The target is an HPt domain-containing protein from Nautiliaceae, possibly a single domain of it: MGIQDYLYNEFDSNIIEEFLMMLDIMEDNLDLTIERLYTNYDEAVNDLFRMFHNLKSATAYLKIDRIKNFAHFVEDVLDKAREKHDVKEDLIDWLFKVADQFHEWYGNIDRNEELAPLHPDIFKVPKL

The starting design is an 84-residue minibinder: SDSEYLAKSVEIMKEAVKKQEEKNKEVKNPAAKEKVKELIKEIKVLFKKFEKADLKEQVKIVDQLFVLLAKVIIINDSEWMKNN

Here is the predicted structure of the unmutated complex.
Amino acid sequence: MGIQDYLYNEFDSNIIEEFLMMLDIMEDNLDLTIERLYTNYDEAVNDLFRMFHNLKSATAYLKIDRIKNFAHFVEDVLDKAREKHDVKEDLIDWLFKVADQFHEWYGNIDRNEELAPLHPDIFKVPKL
Amino acid sequence: SDSEYLAKSVEIMKEAVKKQEEKNKEVKNPAAKEKVKELIKEIKVLFKKFEKADLKEQVKIVDQLFVLLAKVIIINDSEWMKNN
Repeated sequence: MGIQDYLYNEFDSNIIEEFLMMLDIMEDNLDLTIERLYTNYDEAVNDLFRMFHNLKSATAYLKIDRIKNFAHFVEDVLDKAREKHDVKEDLIDWLFKVADQFHEWYGNIDRNEELAPLHPDIFKVPKL
Repeated sequence: SDSEYLAKSVEIMKEAVKKQEEKNKEVKNPAAKEKVKELIKEIKVLFKKFEKADLKEQVKIVDQLFVLLAKVIIINDSEWMKNN
């Protein structure tokens, strides 16, 4: 059963359509926000934190546990990164792996597929 | 294949656990140090269950491993930041 089949069986269509719109906005902006870490670290890291906080909250409500747990972990890493004022290559490299995982799940949801498992490289957490 | 992909994920997580065991040796807070040891014990049980599980159960086990390993990493990193 694909993810959209699950959602429309369990939740109201207006809630699902808001979630899908949130995903579209995040898909459009995630990579660009990661790139802004080079030019405006403090603003970009806060924007990233908010994106993953919102993803965590939405997927918690919709009971999409794999994405919720991922977003929670990324949010925790970003919370620590917000205490720094200095861009690190390891963090940016890791965040592009995080983005790759998000893009894969976005595609799964858009095509009404089952969610892919977590990428192995997401477990290689950056040095902060 | 999915089976090969999941096995690779577990091997990477085993490597991450070894790194976290080394980091945990330097944790000064006794409650945090012990909590990490308990989580790693649970992780190692799941590594063994993975070997016996079918593909459907292996996916569930990898999801469980992620949650536990994420907690380990965050606890150890939080303790390091307090001391630096």

The site combines a helical face of the target, bearing R66, N69, F70, F73, D76 and K80, with a largely looped stretch that runs from P117 toward the C-terminus. Binder helix 1 lies along that stretch, while binder helix 3 covers the helical face, and both reach target F123. All structures and effects described here come from computation, with no experimental measurement. Each mutant is compared with the baseline, the best design up to that point, and every replacement is in the binder.

The first mutant combines I12Q and M13F in helix 1, where I12 rests against target P120 and K124, and M13 against target F123. If we introduce both, the prediction is looser binding. Q12 keeps P120 but loses K124, while F13 stays on F123. Either the added polarity at 12 or the rigid ring at 13 could be responsible.

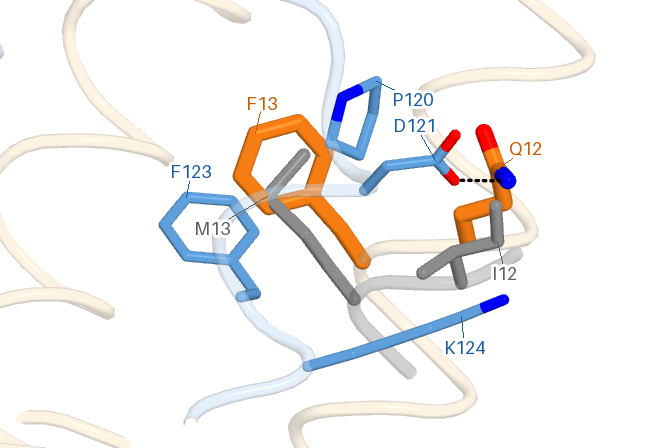
I12Q and M13F beside target P120, D121, F123 and K124, with old side chains in gray, new ones in orange and target residues in blue. These views use one predicted model apiece and draw its polar contacts as dashes; the text follows the consensus of the predictions, so the two can differ.

M13E puts a carboxylate in place of the methionine that meets target F123. Where this replacement is made, predicted affinity falls steeply. The complex can no longer be modelled reliably, so there are no contacts to interpret, but burying a charge against a phenyl ring is a plausible cost.

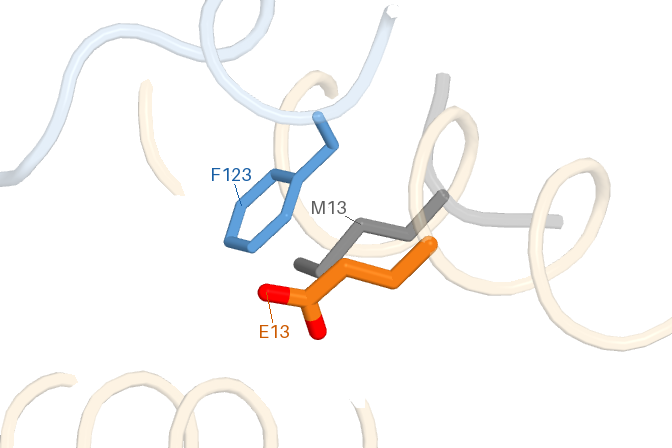
M13E with target F123.

V67T adds a hydroxyl at a helix 3 position that touches target N69. Introducing it lowers the computed affinity. T67 forms a hydrogen bond to N69, which may not repay the loss of nonpolar contact and the cost of stripping water from both groups.

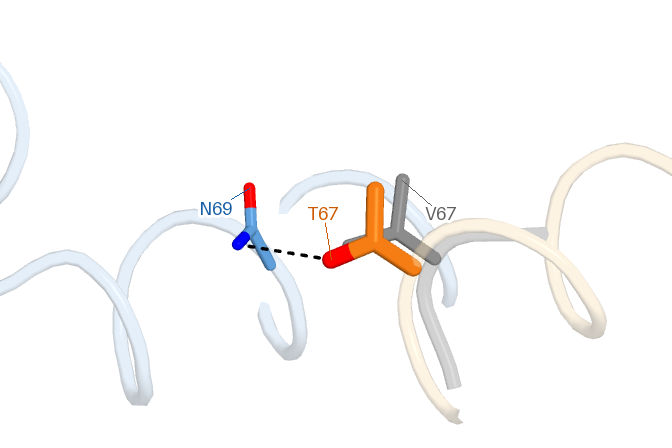
V67T with target N69.

M13Q offers target F123 a neutral amide in place of methionine. The mutant is predicted to be a poorer binder than the baseline. Q13 still contacts the ring, which suggests that reach alone is insufficient and that methionine's nonpolar character matters.

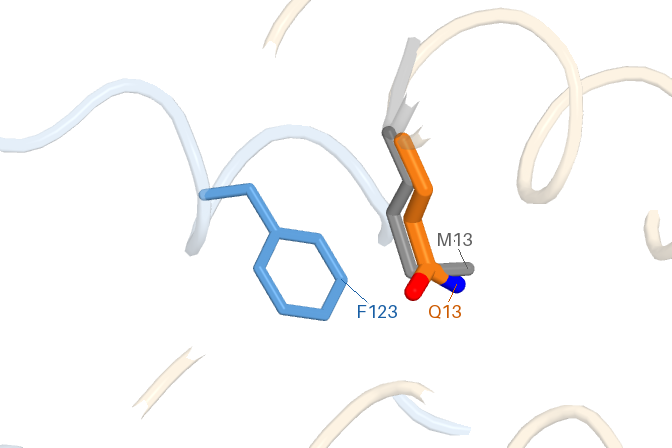
M13Q with target F123.

A16E lengthens a helix 1 residue that only grazes target F123. If we introduce it, we see much tighter predicted binding, and this mutant becomes the baseline. E16 itself still hardly reaches F123, so its own contacts do not explain the gain. Helix 1 may instead settle differently: binder K8 gains target P120, and binder S9 and I12 gain F123. Meanwhile binder Y5 and L6 leave target P117, and Y5 loses its hydrogen bond to the target H119 backbone.

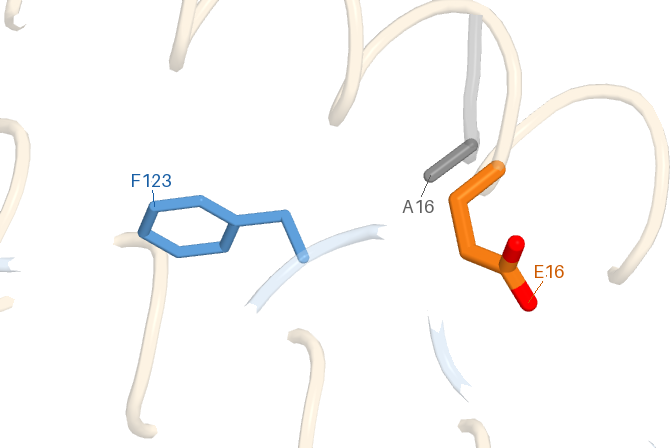
A16E with target F123.

S9T adds a methyl group to the helix 1 serine now lying against target F123. With this replacement, modelled affinity slips. T9 contacts target P120 instead, and binder Y5 and K8 lose that proline as the neighboring contacts rearrange. A β-branched side chain may fit poorly in this part of the helix.

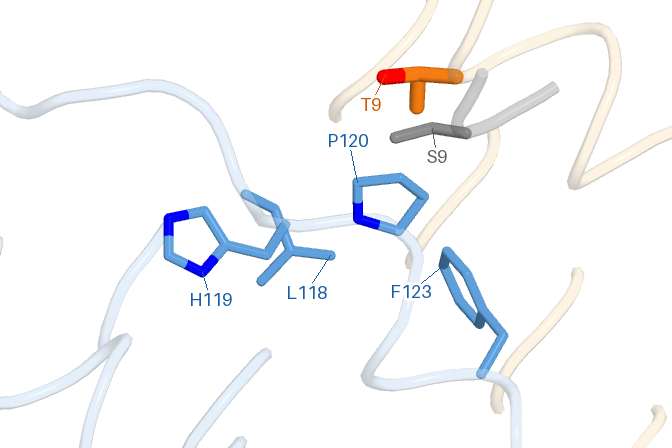
S9T with target L118, H119, P120 and F123.

V62H replaces a helix 3 valine in marginal contact with target F123. Introducing it raises the predicted affinity, and H62 joins E16 in the baseline. The histidine lies against target L118, binder Y5 and L6 return to target P117, and Y5 hydrogen-bonds to the L118 backbone, although some helix 1 contacts with P120 and F123 are lost. The flat ring probably reaches a part of the loop that valine cannot.

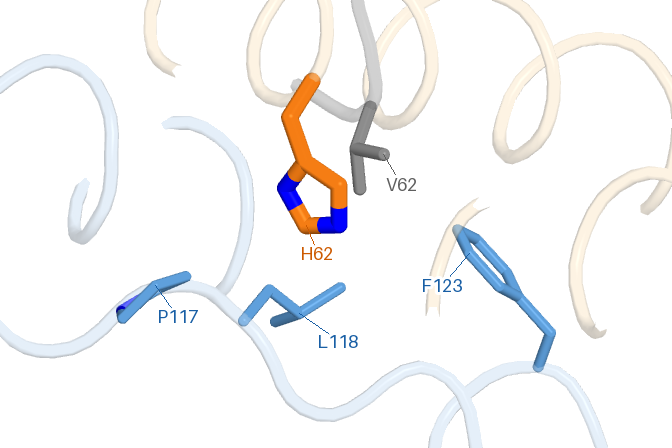
V62H with target P117, L118 and F123.

H62L exchanges that ring, which sits on target L118, for an aliphatic side chain. The result is expected to bind less well than the baseline. L62 finds no consistent partner, and binder E16 and I73 lose target F123. Since valine and leucine both trail histidine, ring shape or polarity seems more useful here than hydrophobicity alone.

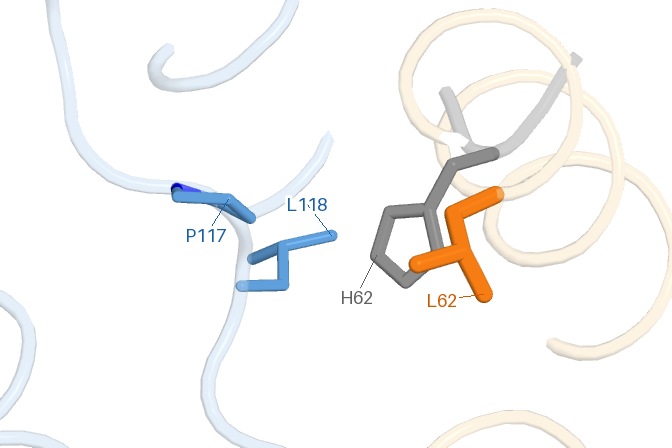
H62L with target P117 and L118.

The next mutant pairs K23E in helix 1 with L69I in helix 3. K23 has no stable target contact, and L69 touches target F123. If we introduce the pair, the modelled binding tightens, and both are carried forward. I69 stays on F123, E23 and binder D77 form salt bridges with target K127, and binder W80 gains target L128. The charge reversal plausibly draws in the target's C-terminal end, although neither replacement is tested alone.

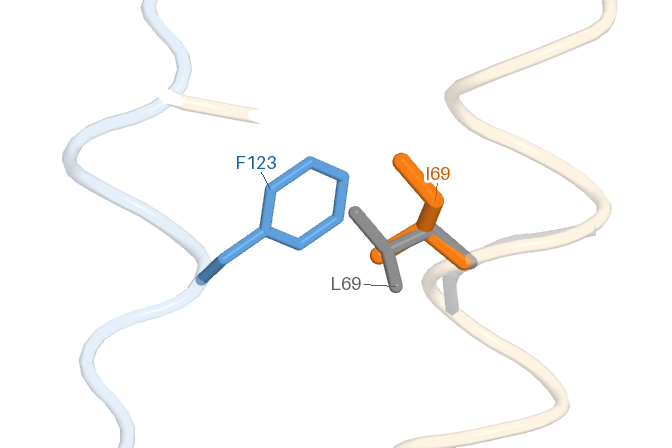
L69I with target F123.

V59L and M81L alter opposite ends of helix 3, where V59 skims target R66 and M81 leans on target K80. Where both are made, predicted affinity is preserved, and the baseline stands. L59 only brushes target R66 and P117. L81 keeps K80 and gains target L128 as binder W80 loses it, so one contact may simply substitute for another.

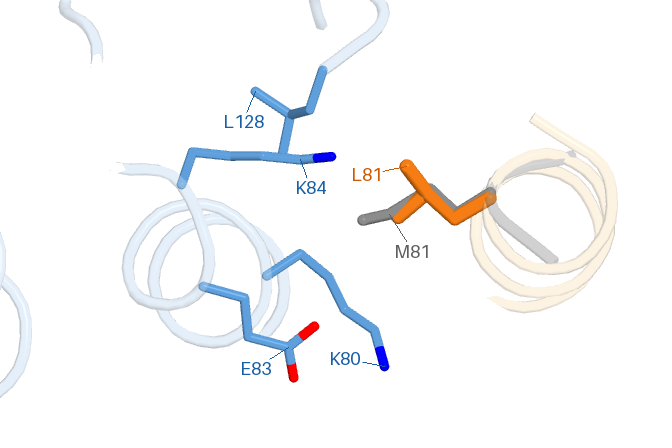
M81L with target K80, E83, K84 and L128.

E16L removes the charge from a side chain that, in the current baseline, rests on target F123. Introducing it leaves the computed affinity about the same, and E16 is retained. Leucine contacts the same ring, suggesting that the advantage of glutamate over alanine does not depend on its charge.

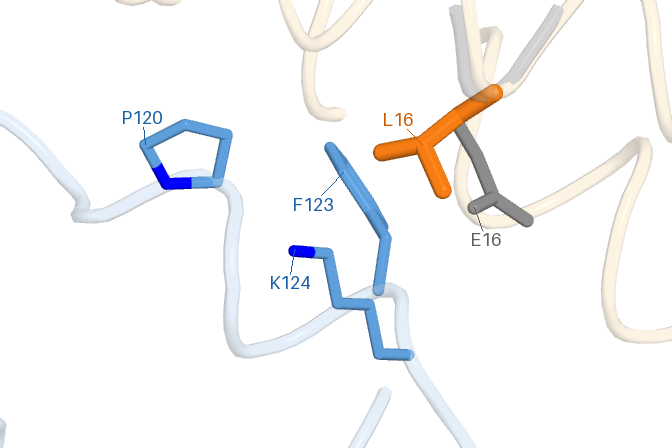
E16L with target P120, F123 and K124.

S9W and W80Y change a serine that now touches target P120 and a tryptophan that lies on target K127 and L128. This mutant is predicted to be on par with the baseline and is not adopted. W9 keeps P120 and hydrogen-bonds to the target L118 backbone, and binder M13 and H62 gain contacts, but Y80 has no lasting partner. A gain at one end of the interface may offset a loss at the other.

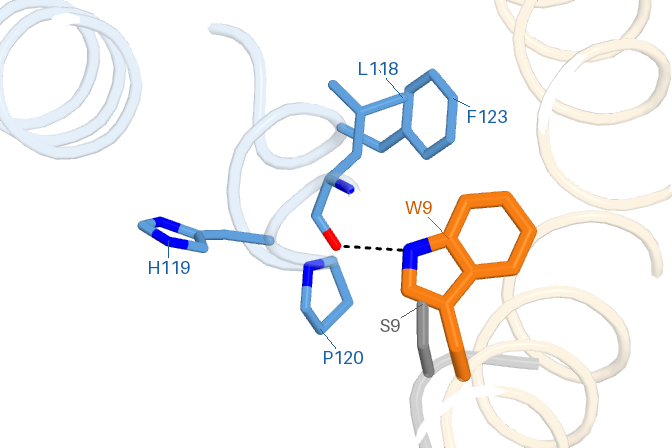
S9W with target L118, H119, P120 and F123.

I74M places a longer, more flexible side chain where helix 3 meets target F73 and D76. If we introduce it, predicted binding holds steady and the baseline is unchanged. M74 keeps both partners and adds target V77 and K80. The wider contact may be balanced by the cost of ordering a methionine.

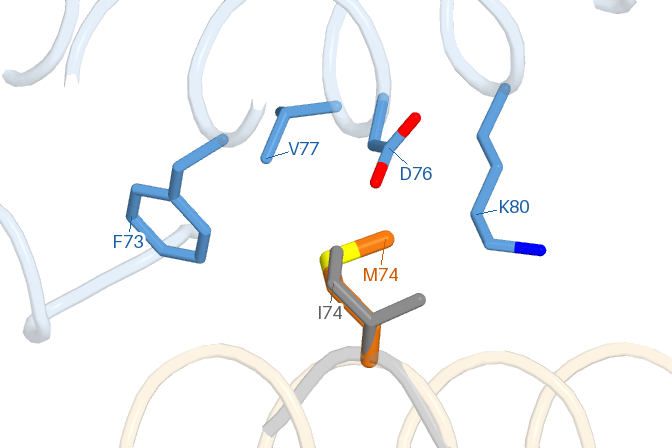
I74M with target F73, D76, V77 and K80.

L6E and W80Q put polar residues where L6 touches target P117 and W80 covers target K127 and L128. Where they are made, expected affinity drops. E6 scarcely reaches P117, Q80 has no regular contact, and the salt bridges from binder E23 and D77 to K127 disappear. Both ends of the interface appear to loosen, but the share due to each replacement is unknown.

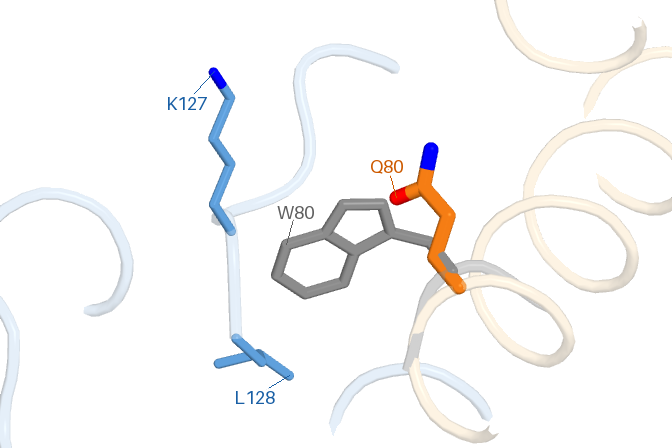
W80Q with target K127 and L128.

E16D shortens the acidic side chain lying on target F123. Introducing it maintains the predicted affinity, so the baseline keeps E16. D16 trades F123 for a salt bridge with target K124, while binder W80 loses target L128. Position 16 seems able to use either the aromatic ring or the neighboring lysine.

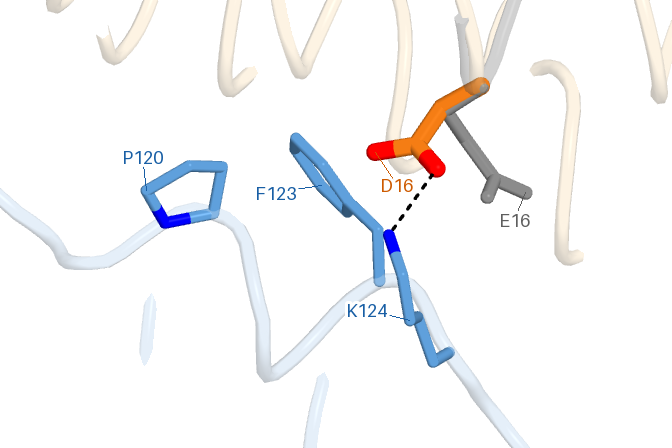
E16D with target P120, F123 and K124.

I74Q brings an amide to the isoleucine's place against target F73 and D76. The mutant is computed to bind about as well as the baseline, which remains in place. Q74 retains those contacts and hydrogen-bonds to target K80 and the F73 backbone. With isoleucine, methionine and glutamine performing alike, the contacts they share may matter more than any they add.

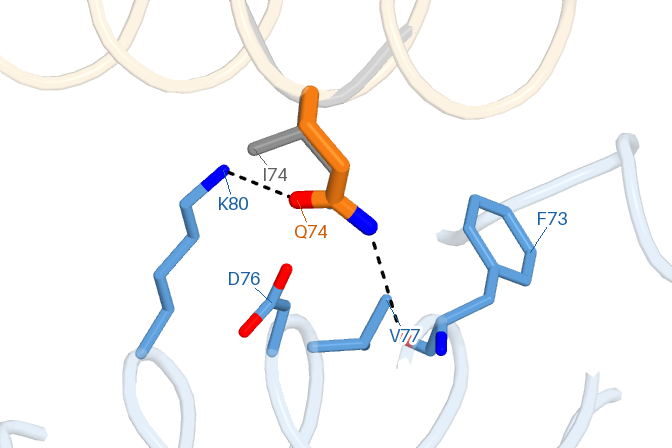
I74Q with target F73, D76, V77 and K80.

I73V trims a helix 3 residue that contacts target F73 and F123. If we introduce it, we see essentially unchanged binding in the prediction, and I73 stays. V73 reaches both rings as well as target V125, and binder M13 gains target P120. The interface apparently adjusts around the smaller hydrophobic residue.

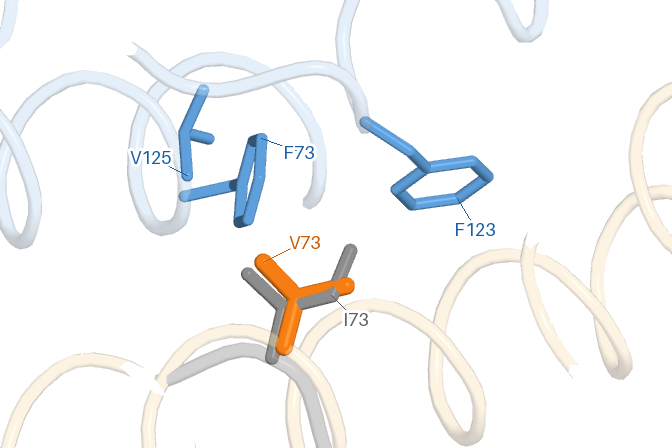
I73V with target F73, F123 and V125.

V59Q and F66I both lie in helix 3. V59 is at the fringe of target R66, whereas F66 sits among target N69, F70, F73, L118, I122 and F123. Where the two are made, predicted affinity falls sharply, and no dependable bound structure emerges. Loss of the phenyl ring from this largely hydrophobic pocket is the likelier cause, though a contribution from V59Q cannot be excluded.

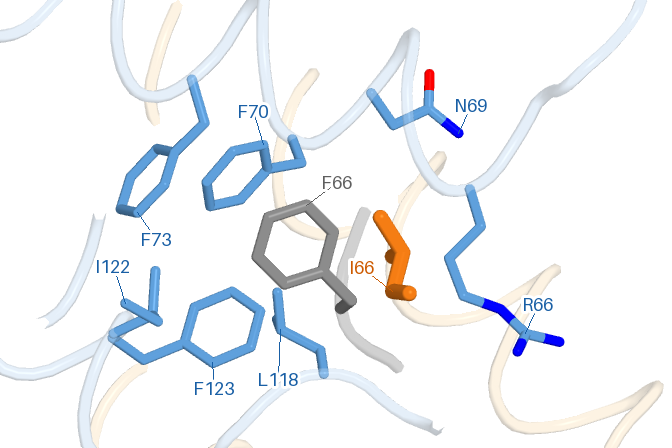
F66I with target R66, N69, F70, F73, L118, I122 and F123.

K19E reverses the charge of a helix 1 lysine with no persistent target contact, and the accompanying M81S shortens the residue resting on target K80. Introducing them keeps the modelled affinity level, and neither is carried forward. Binder E19 and E16 form salt bridges with target K124, but S81 gives up K80 and only grazes target L128, which binder W80 also loses. The new charge pairs may compensate for the reduced packing.

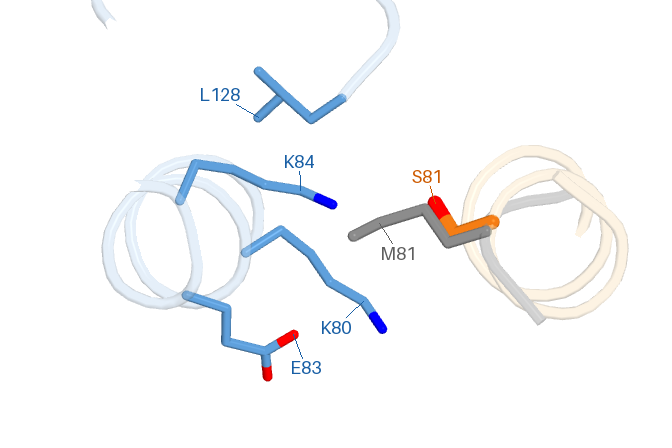
M81S with target K80, E83, K84 and L128.

The best design overall carries A16E, K23E, V62H and L69I, and is predicted to bind far better than the start: SDSEYLAKSVEIMKEEVKKQEEENKEVKNPAAKEKVKELIKEIKVLFKKFEKADLKEQVKIHDQLFVLIAKVIIINDSEWMKNN

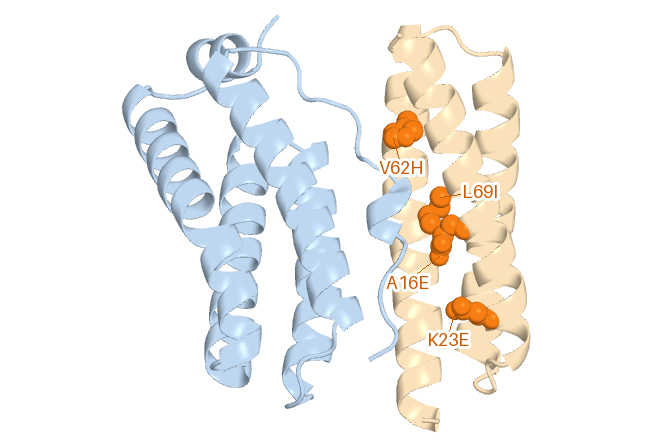
The final complex, with the target in pale blue, the binder in pale orange and side chains that differ from the start as orange spheres.

For this target, the predictions favor a nonpolar core built around target F73 and F123. Binder F66 occupies the central pocket, supported by M13, I69, A70 and I73, with valine an acceptable alternative at 73. Beside this core, the preferred binder residues are valine at 67 against target N69 and histidine at 62 against target L118. Position 16 appears to need more than alanine, with glutamate, aspartate and leucine serving about equally. At the edges, the favored design keeps Y5 and L6 on target P117, pairs D63 with target R66, and surrounds target K127 with the acidic E23 and D77 and the ring of W80.

The predictions disfavor a polar residue at binder position 13, especially glutamate, as well as threonine at 9 or 67 and valine or leucine at 62. Paired replacements also argue against removing the ring of F66, combining I12Q with M13F, or making L6 and W80 polar together. Positions 74 and 81 appear more permissive, and added hydrogen bonds or salt bridges do not by themselves ensure tighter predicted binding.